Designing a Helical Minibinder for an Adenylate Kinase

The target was an adenylate kinase from Myxococcota, one of a family of enzymes that transfer phosphate between adenine nucleotides.

Target sequence: MKRLTWLVGPPAAGKSTWAASHKSQPEPPRILELAEMLHPLVDPAKPRKGMMRAKGLLMRAIRQVELEPSNDGLPPLVVIAALLGEEELFPLSPGEEVLLLLPPRERWERQFLGRSQSPAPGGRRMGLEEAIGWYERYLRWEEMGLPFTRVTDPWRPG

Starting binder, 79 residues: MILSAAEFIAFESFYKFKSKLLKTLYRPLAETDGDDDDDDPAEIQPMKQLIRIRRKKLKKMYKIYKKQIEEEEKKKKKK

The two are predicted to dock like this:
Amino acid sequence: MKRLTWLVGPPAAGKSTWAASHKSQPEPPRILELAEMLHPLVDPAKPRKGMMRAKGLLMRAIRQVELEPSNDGLPPLVVIAALLGEEELFPLSPGEEVLLLLPPRERWERQFLGRSQSPAPGGRRMGLEEAIGWYERYLRWEEMGLPFTRVTDPWRPG
Amino acid sequence: MILSAAEFIAFESFYKFKSKLLKTLYRPLAETDGDDDDDDPAEIQPMKQLIRIRRKKLKKMYKIYKKQIEEEEKKKKKK
Repeated sequence: MKRLTWLVGPPAAGKSTWAASHKSQPEPPRILELAEMLHPLVDPAKPRKGMMRAKGLLMRAIRQVELEPSNDGLPPLVVIAALLGEEELFPLSPGEEVLLLLPPRERWERQFLGRSQSPAPGGRRMGLEEAIGWYERYLRWEEMGLPFTRVTDPWRPG
Repeated sequence: MILSAAEFIAFESFYKFKSKLLKTLYRPLAETDGDDDDDDPAEIQPMKQLIRIRRKKLKKMYKIYKKQIEEEEKKKKKK
């Protein structure tokens, strides 16, 4: 496992299951939900026009802090990040990796449709069409030659 | 909330990371006030304030958990 891992994938891909499985290991990674850090940085009383700026700053800060050589004694960091595209993630620095949680299409669709997609408090629910758009975007990453590792089973270590 | 010793060690490691992260976030916001053409001052000031609030809350939680662990160790030594 690299120093810094970005765990990405479409909605309902199993990112929470991945997190739960890896937290129970003998030497678990540190796991950070990007949204958990991002939401408190945006004023809830105002439109979310600064969300893209806050996300960019947060990702840059995470890379800066975690990739310092003084962190060699710490457990690896995994950042769970929904809805990140290739232009936000790549190119990677040494010590970074991307895990793409992307089940086979039919299994992913069953997972997505089987979840009652209740929005988070204050959030929007993503419809199936938009979610398919994200699935297909991630599916193209192999054709684009991007340096990622595909994960299909979120409960498996590694 | 009461943490086990193992949970506190994990929390303490993450506390140090989060504290450094929030300080790192604050620095570019302070340096770019009014200098960046795509910056909106109405968005920057609230973000700086929210970072300050988050740092204070994180430090408070750390002090509470550290005190709990110290009290639990005292109880074990009495037996």

The site centered on a target helix bearing L57, L58, A61, I62 and V65, with M37, L41 and the strand from R30 to L32 nearby. Charged target residues, including K49, R53 and E68, lay among these nonpolar ones. The binder covered the site with two helices joined by an acidic loop.

All structures and outcomes below came from computer modelling, not from measurement. Each variant was compared with the template, the best design up to that point.

Variant 1. L29I with A42L was disfavored by the calculation. Binder L29 had rested against target L57, while binder A42 only grazed target K46. Isoleucine branches close to the backbone and leucine is much bulkier than alanine, so either could have disturbed the fit. The variant had no reliable placement on the target, however, and its contacts could not be read.

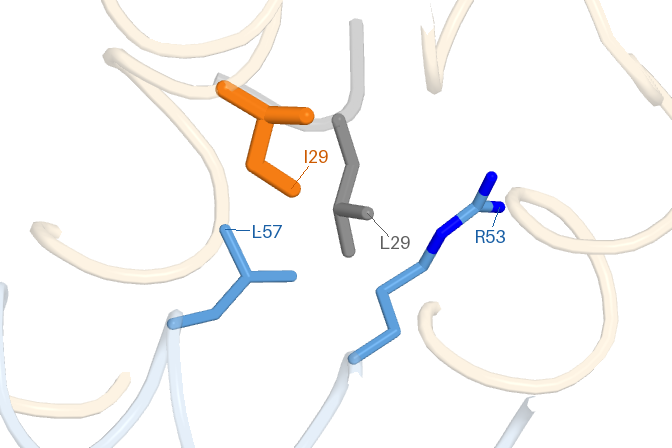
Binder mutation L29I beside target R53 and L57, with the old side chain gray, the new one orange and target residues blue. Only one of the repeated predictions is pictured each time, with dashes for its possible hydrogen bonds; the text counts only contacts that most of the models share.

Variant 2. L22I with I44L underperformed in silico. In the template, binder L22 lay against target M37 and binder I44 against target R53. Both mutations preserved size and hydrophobicity and only moved a branch point, yet the model could no longer position the binder with confidence. Side-chain shape may have mattered at one or both positions.

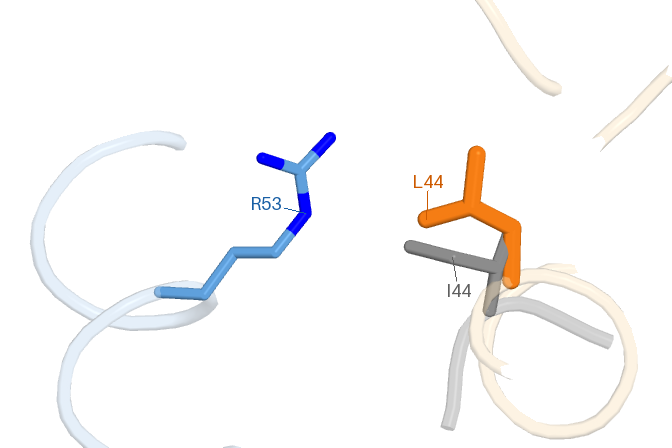
I44L near target R53, with the variant laid onto the earlier design's pose.

Variant 3. With F14Y and D40E, the modelled interface deteriorated. Binder F14 had covered target R30, I31 and L32, and binder D40 had brushed target K49. Tyrosine adds a hydroxyl that is costly to bury without a partner, while glutamate carries the same charge as aspartate farther out. No dependable complex emerged to show which change mattered.

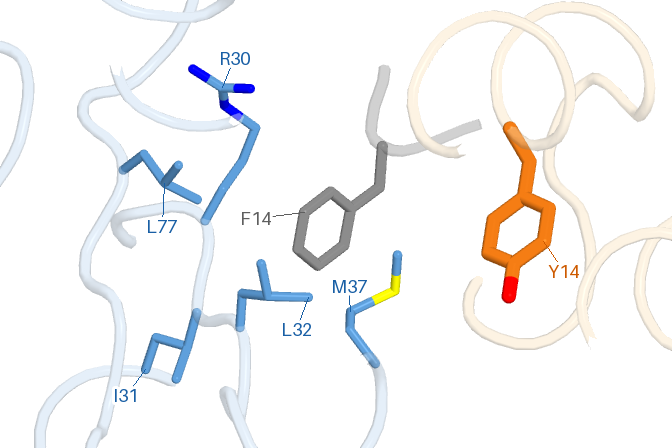
F14Y near target R30, I31 and L32, superimposed on the earlier design's pose.

Variant 4. The calculation disfavored T24H with D36Q. Binder T24 had sat against target A61 and V65, whereas binder D36, in the loop, had no lasting contact. A polar ring may have been too large for the space threonine filled, but this remained conjecture because the variant's position was uncertain.

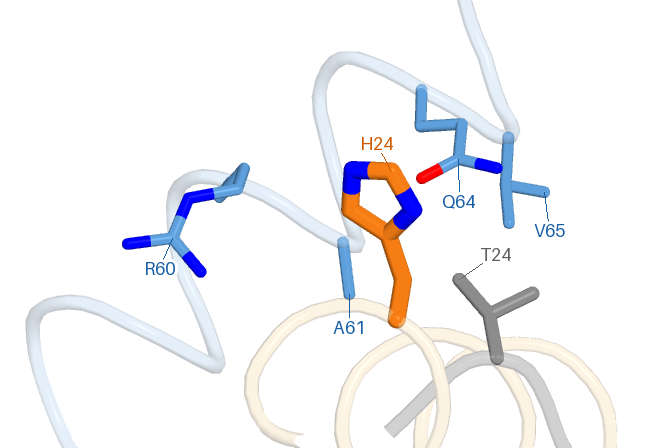
T24H near target A61, Q64 and V65, overlaid on the earlier design's pose.

Variant 5. F14L with L22I also underperformed, without a well-defined complex. The pair altered the binder's contacts with the target strand and with target M37. L22I had now appeared in two disfavored variants, which cast suspicion on it, although it was never tested alone. The starting design remained the template.

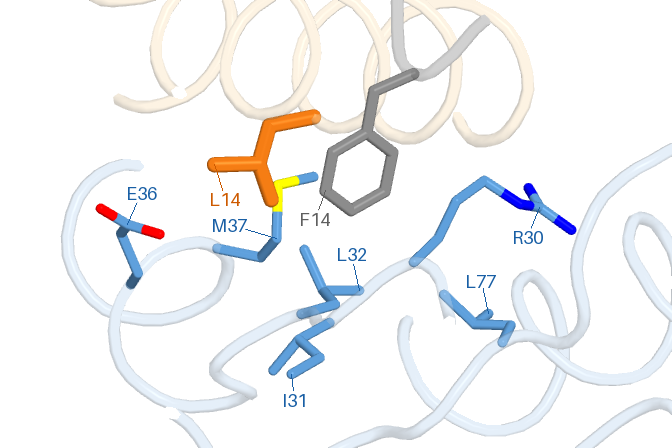
F14L near target R30, I31, L32 and M37, placed on the earlier design's pose.

Variant 6. I9W with P28L outperformed the starting design in silico. Binder P28 had scarcely reached target L57, but leucine settled against target R60, A61 and Q64. Replacing proline also restores a backbone hydrogen-bond donor, which may have steadied the first helix. Binder R27 gained a hydrogen bond to target Q64, and binder K18 reached target M37, while the second helix lost contacts with target P40 and L41. Position 9 made no consistent contact before or after, so P28L was the likelier contributor. Both mutations entered the template.

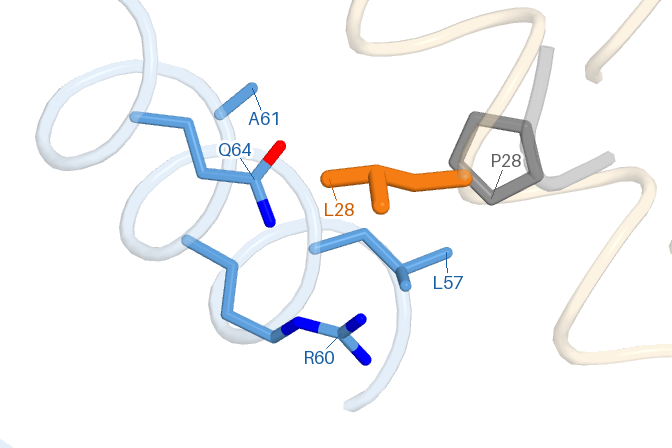
P28L beside target L57, R60, A61 and Q64.

Variant 7. The modelled interface improved with E7Q and L50M. Binder position 7 lost a negative charge but had no regular target partner in either form. The flexible methionine at binder position 50 kept leucine's contact with target L41 and gave up V42. Elsewhere, binder T32 gained a backbone hydrogen bond to target R53, and binder K18 left target M37. The contacts at the mutated positions did not explain the gain. This variant became the template.

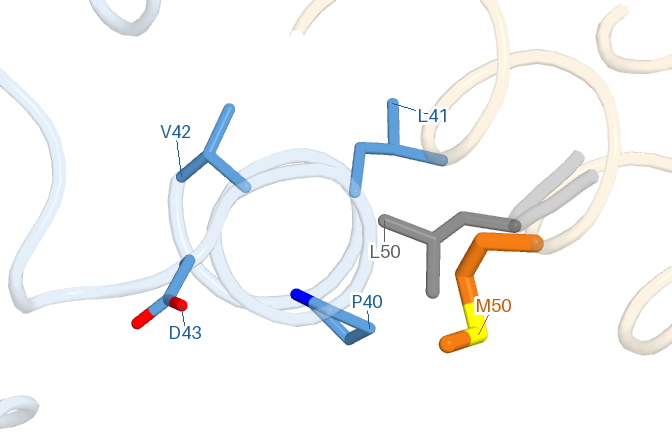
L50M beside target P40, L41, V42 and D43.

Variant 8. L25T with P46R was favored by the calculation. Binder P46 had made no sustained contact, whereas arginine lay against target D43 and hydrogen-bonded to the backbone of target V42. A long, positive side chain plausibly suited this acidic spot, and another helical proline was gone. The smaller binder T25 kept target L58 but lost L57. Binder L21 shifted from target L58 to M37, and binder I51 regained target L41. Both mutations were carried forward, their separate effects unresolved.

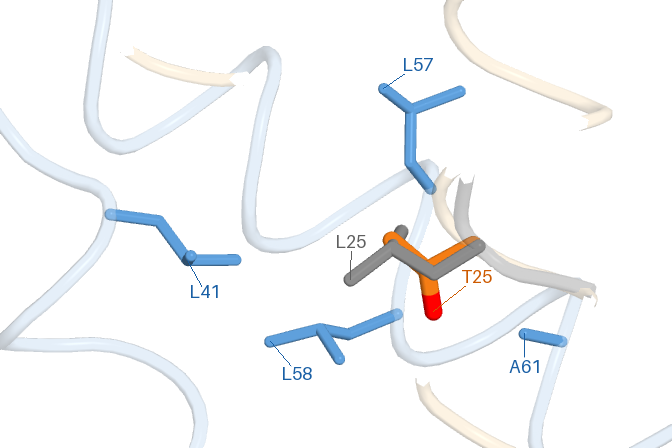
L25T beside target L41, L57, L58 and A61.

Variant 9. L28Y with T32E underperformed the template in silico. Binder Y28 touched target R60 and A61, as leucine had. Binder E32 formed salt bridges with target R53 and R60, but these replaced threonine's hydrogen bonds to R53, including the backbone one. Binder R27 also lost its bond to target Q64. Exposed salt bridges compete with water, and these may not have repaid the lost hydrogen bonds.

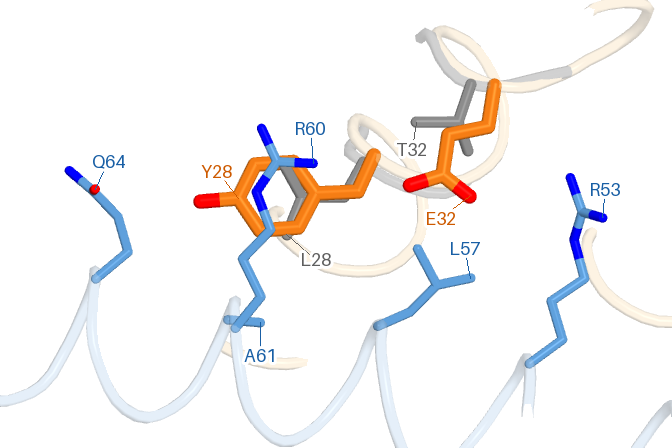
L28Y and T32E beside target R53, L57, R60, A61 and Q64.

Variant 10. The modelled interface deteriorated with L21F and E43I. Binder F21 retained target M37, A61 and I62 and added L58, while binder position 43 moved from target K46 to K49 and G50. Meanwhile, binder F14 lost target I31 and L32, and binder R54 lost a hydrogen bond to the backbone of target E36. The larger ring may have propped the first helix away from the strand, although removing the charge at position 43 could also have contributed.

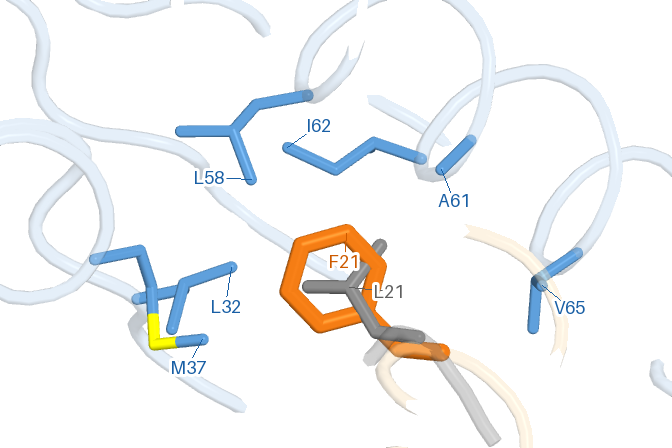
L21F among target M37, L58, A61, I62 and V65.

Variant 11. R27H with D40E was strongly disfavored by the calculation. At binder position 27, the shorter histidine did not maintain arginine's hydrogen bond to target Q64. Binder E40 traded aspartate's salt bridge with target K46 for one with R53, while binder D39 lost its bridge to R53 and binder T32 its backbone bond. The longer acid apparently displaced its neighbors, so even a mutation that preserved charge may have upset a polar network.

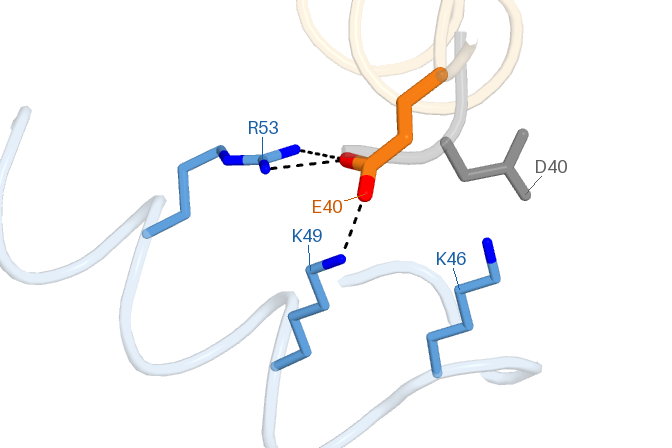
D40E near target K46, K49 and R53.

Variant 12. M47Y with I51Y underperformed by a wide margin in silico. Binder position 47 left target R53, met L41 and A54, and hydrogen-bonded to the backbone of target G50. Binder I51 had touched target L41, but tyrosine there found no stable partner. Two large rings one helical turn apart may have fitted this surface poorly, despite the new hydrogen bond.

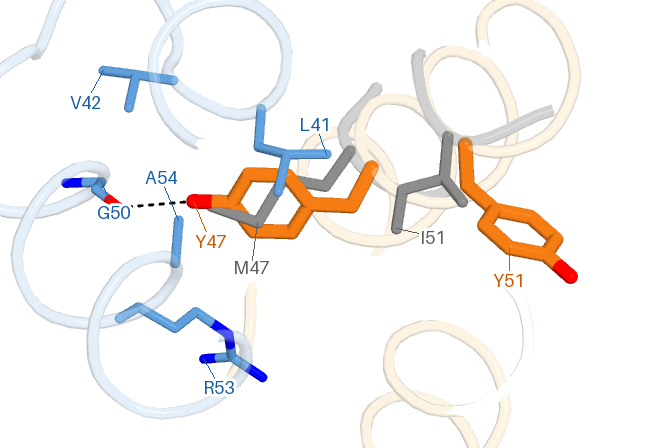
M47Y and I51Y near target L41, V42, G50, R53 and A54.

Variant 13. The calculation disfavored F17W with E43Y. Binder W17 kept target V65 and L77, added L32 and hydrogen-bonded to E66. Binder Y43 exchanged target K46 for D43 and G50, bonding to the G50 backbone. Binder F14 again lost target I31 and L32, suggesting that the indole competed for room. As in variant 10, the loss of binder E43 offered another possible cause.

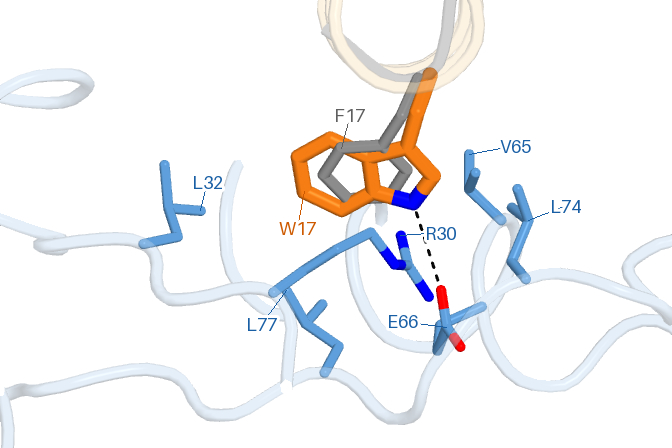
F17W among target L32, V65, E66 and L77.

Variant 14. L22Y with R46M performed about as well as the template in silico. Binder Y22 kept target M37, hydrogen-bonded to its backbone and reached L41. Binder M46 still touched target D43 but could not make arginine's bond to V42, and binder F14 lost the strand altogether. Gains and losses may have cancelled, or these contacts may have counted for little. The template was unchanged.

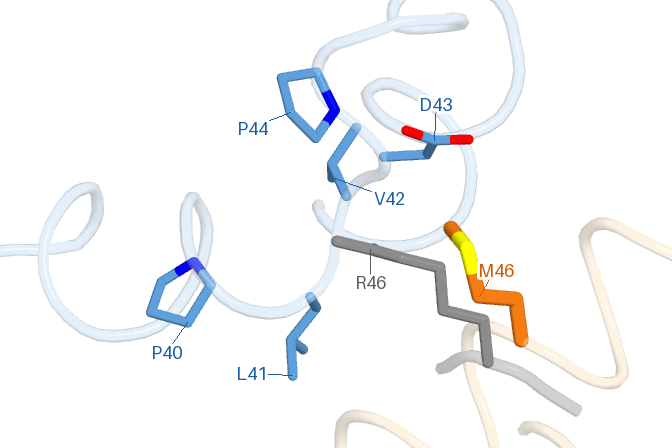
R46M beside target V42, D43 and P44.

Variant 15. With F14L and L21A, the modelled interface improved. Both side chains shrank: binder L14 kept only target R30, and binder A21 just skimmed target M37, A61, I62 and V65. Binder T25 lost target L58, and binder R54 its bond to target E36. In exchange, the start of the first helix engaged, with binder A6 meeting target E27, binder Q7 target P28, and binder W9 target G73. Less bulk probably let the helix settle along more of its length. F14L had been disfavored in variant 5, so its effect seemed to depend on the accompanying sequence. Both mutations joined the template.

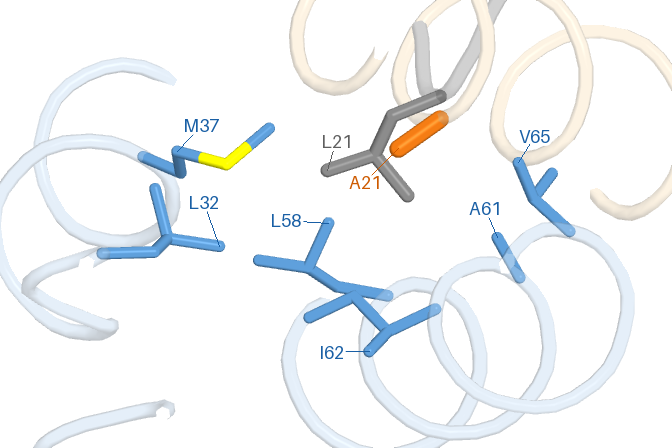
L21A near target M37, L58, A61, I62 and V65.

Variant 16. W9Y with F17D was heavily disfavored by the calculation, and no credible placement was found. Binder W9 had lain on target G73, L74 and P75, and binder F17 had nestled among target L32, I62, V65, E66 and L77. Aspartate would put a negative charge into a largely hydrophobic pocket beside a glutamate. That was the likelier cause, although the smaller ring at position 9 may have added to it.

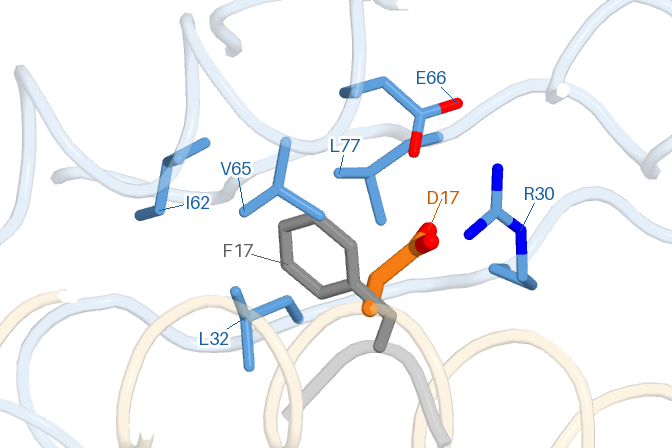
F17D among target L32, I62, V65, E66 and L77, laid onto the earlier design's pose.

The best design overall was variant 15, carrying E7Q, I9W, F14L, L21A, L25T, P28L, P46R and L50M. It far outperformed the starting design in silico, and its interface was predicted with confidence.

Final binder: MILSAAQFWAFESLYKFKSKALKTTYRLLAETDGDDDDDDPAEIQRMKQMIRIRRKKLKKMYKIYKKQIEEEEKKKKKK

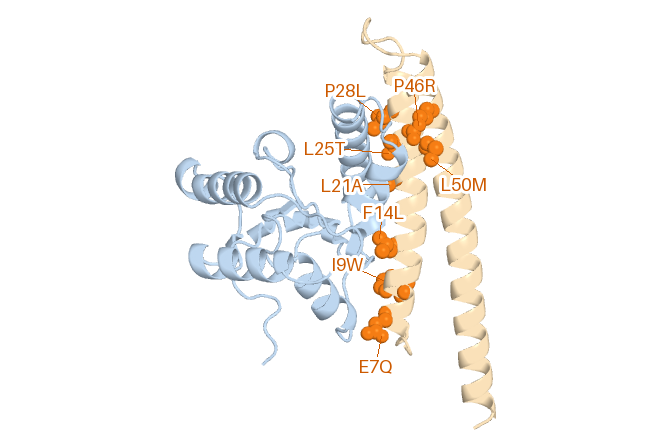
The whole final complex, with the target pale blue, the binder pale orange and side chains that differ from the start as orange spheres.

For this target, the predictions favored a long first helix with well-placed hydrophobic side chains. Binder F17 filled the pocket around target L32, I62, V65 and L77, binder W9 covered the target loop from G73 to P75, and binder L28 met target R60 and A61. Binder L22 and L29 supplied aliphatic contacts with target M37 and L57. Between them, the calculation preferred compact residues: leucine at 14, alanine at 21, and threonine at 24 and 25. On the second helix, binder M50 and I51 rested on target L41.

The favored polar contacts were binder R27 with target Q64, binder T32 and D39 with target R53, binder D40 with target K46, and binder K20 with target E68. Binder R46 reached target V42 and D43, though it may have been replaceable.

The predictions argued against a charge at binder position 17, larger rings at 17 or 21, paired tyrosines at 47 and 51, isoleucine at 22, a longer acid at 40, and prolines at 28 and 46. Because mutations came in pairs, each of these preferences remained an inference. Added local contacts often accompanied a poorer outcome, and the fit of the whole helix appeared to matter more.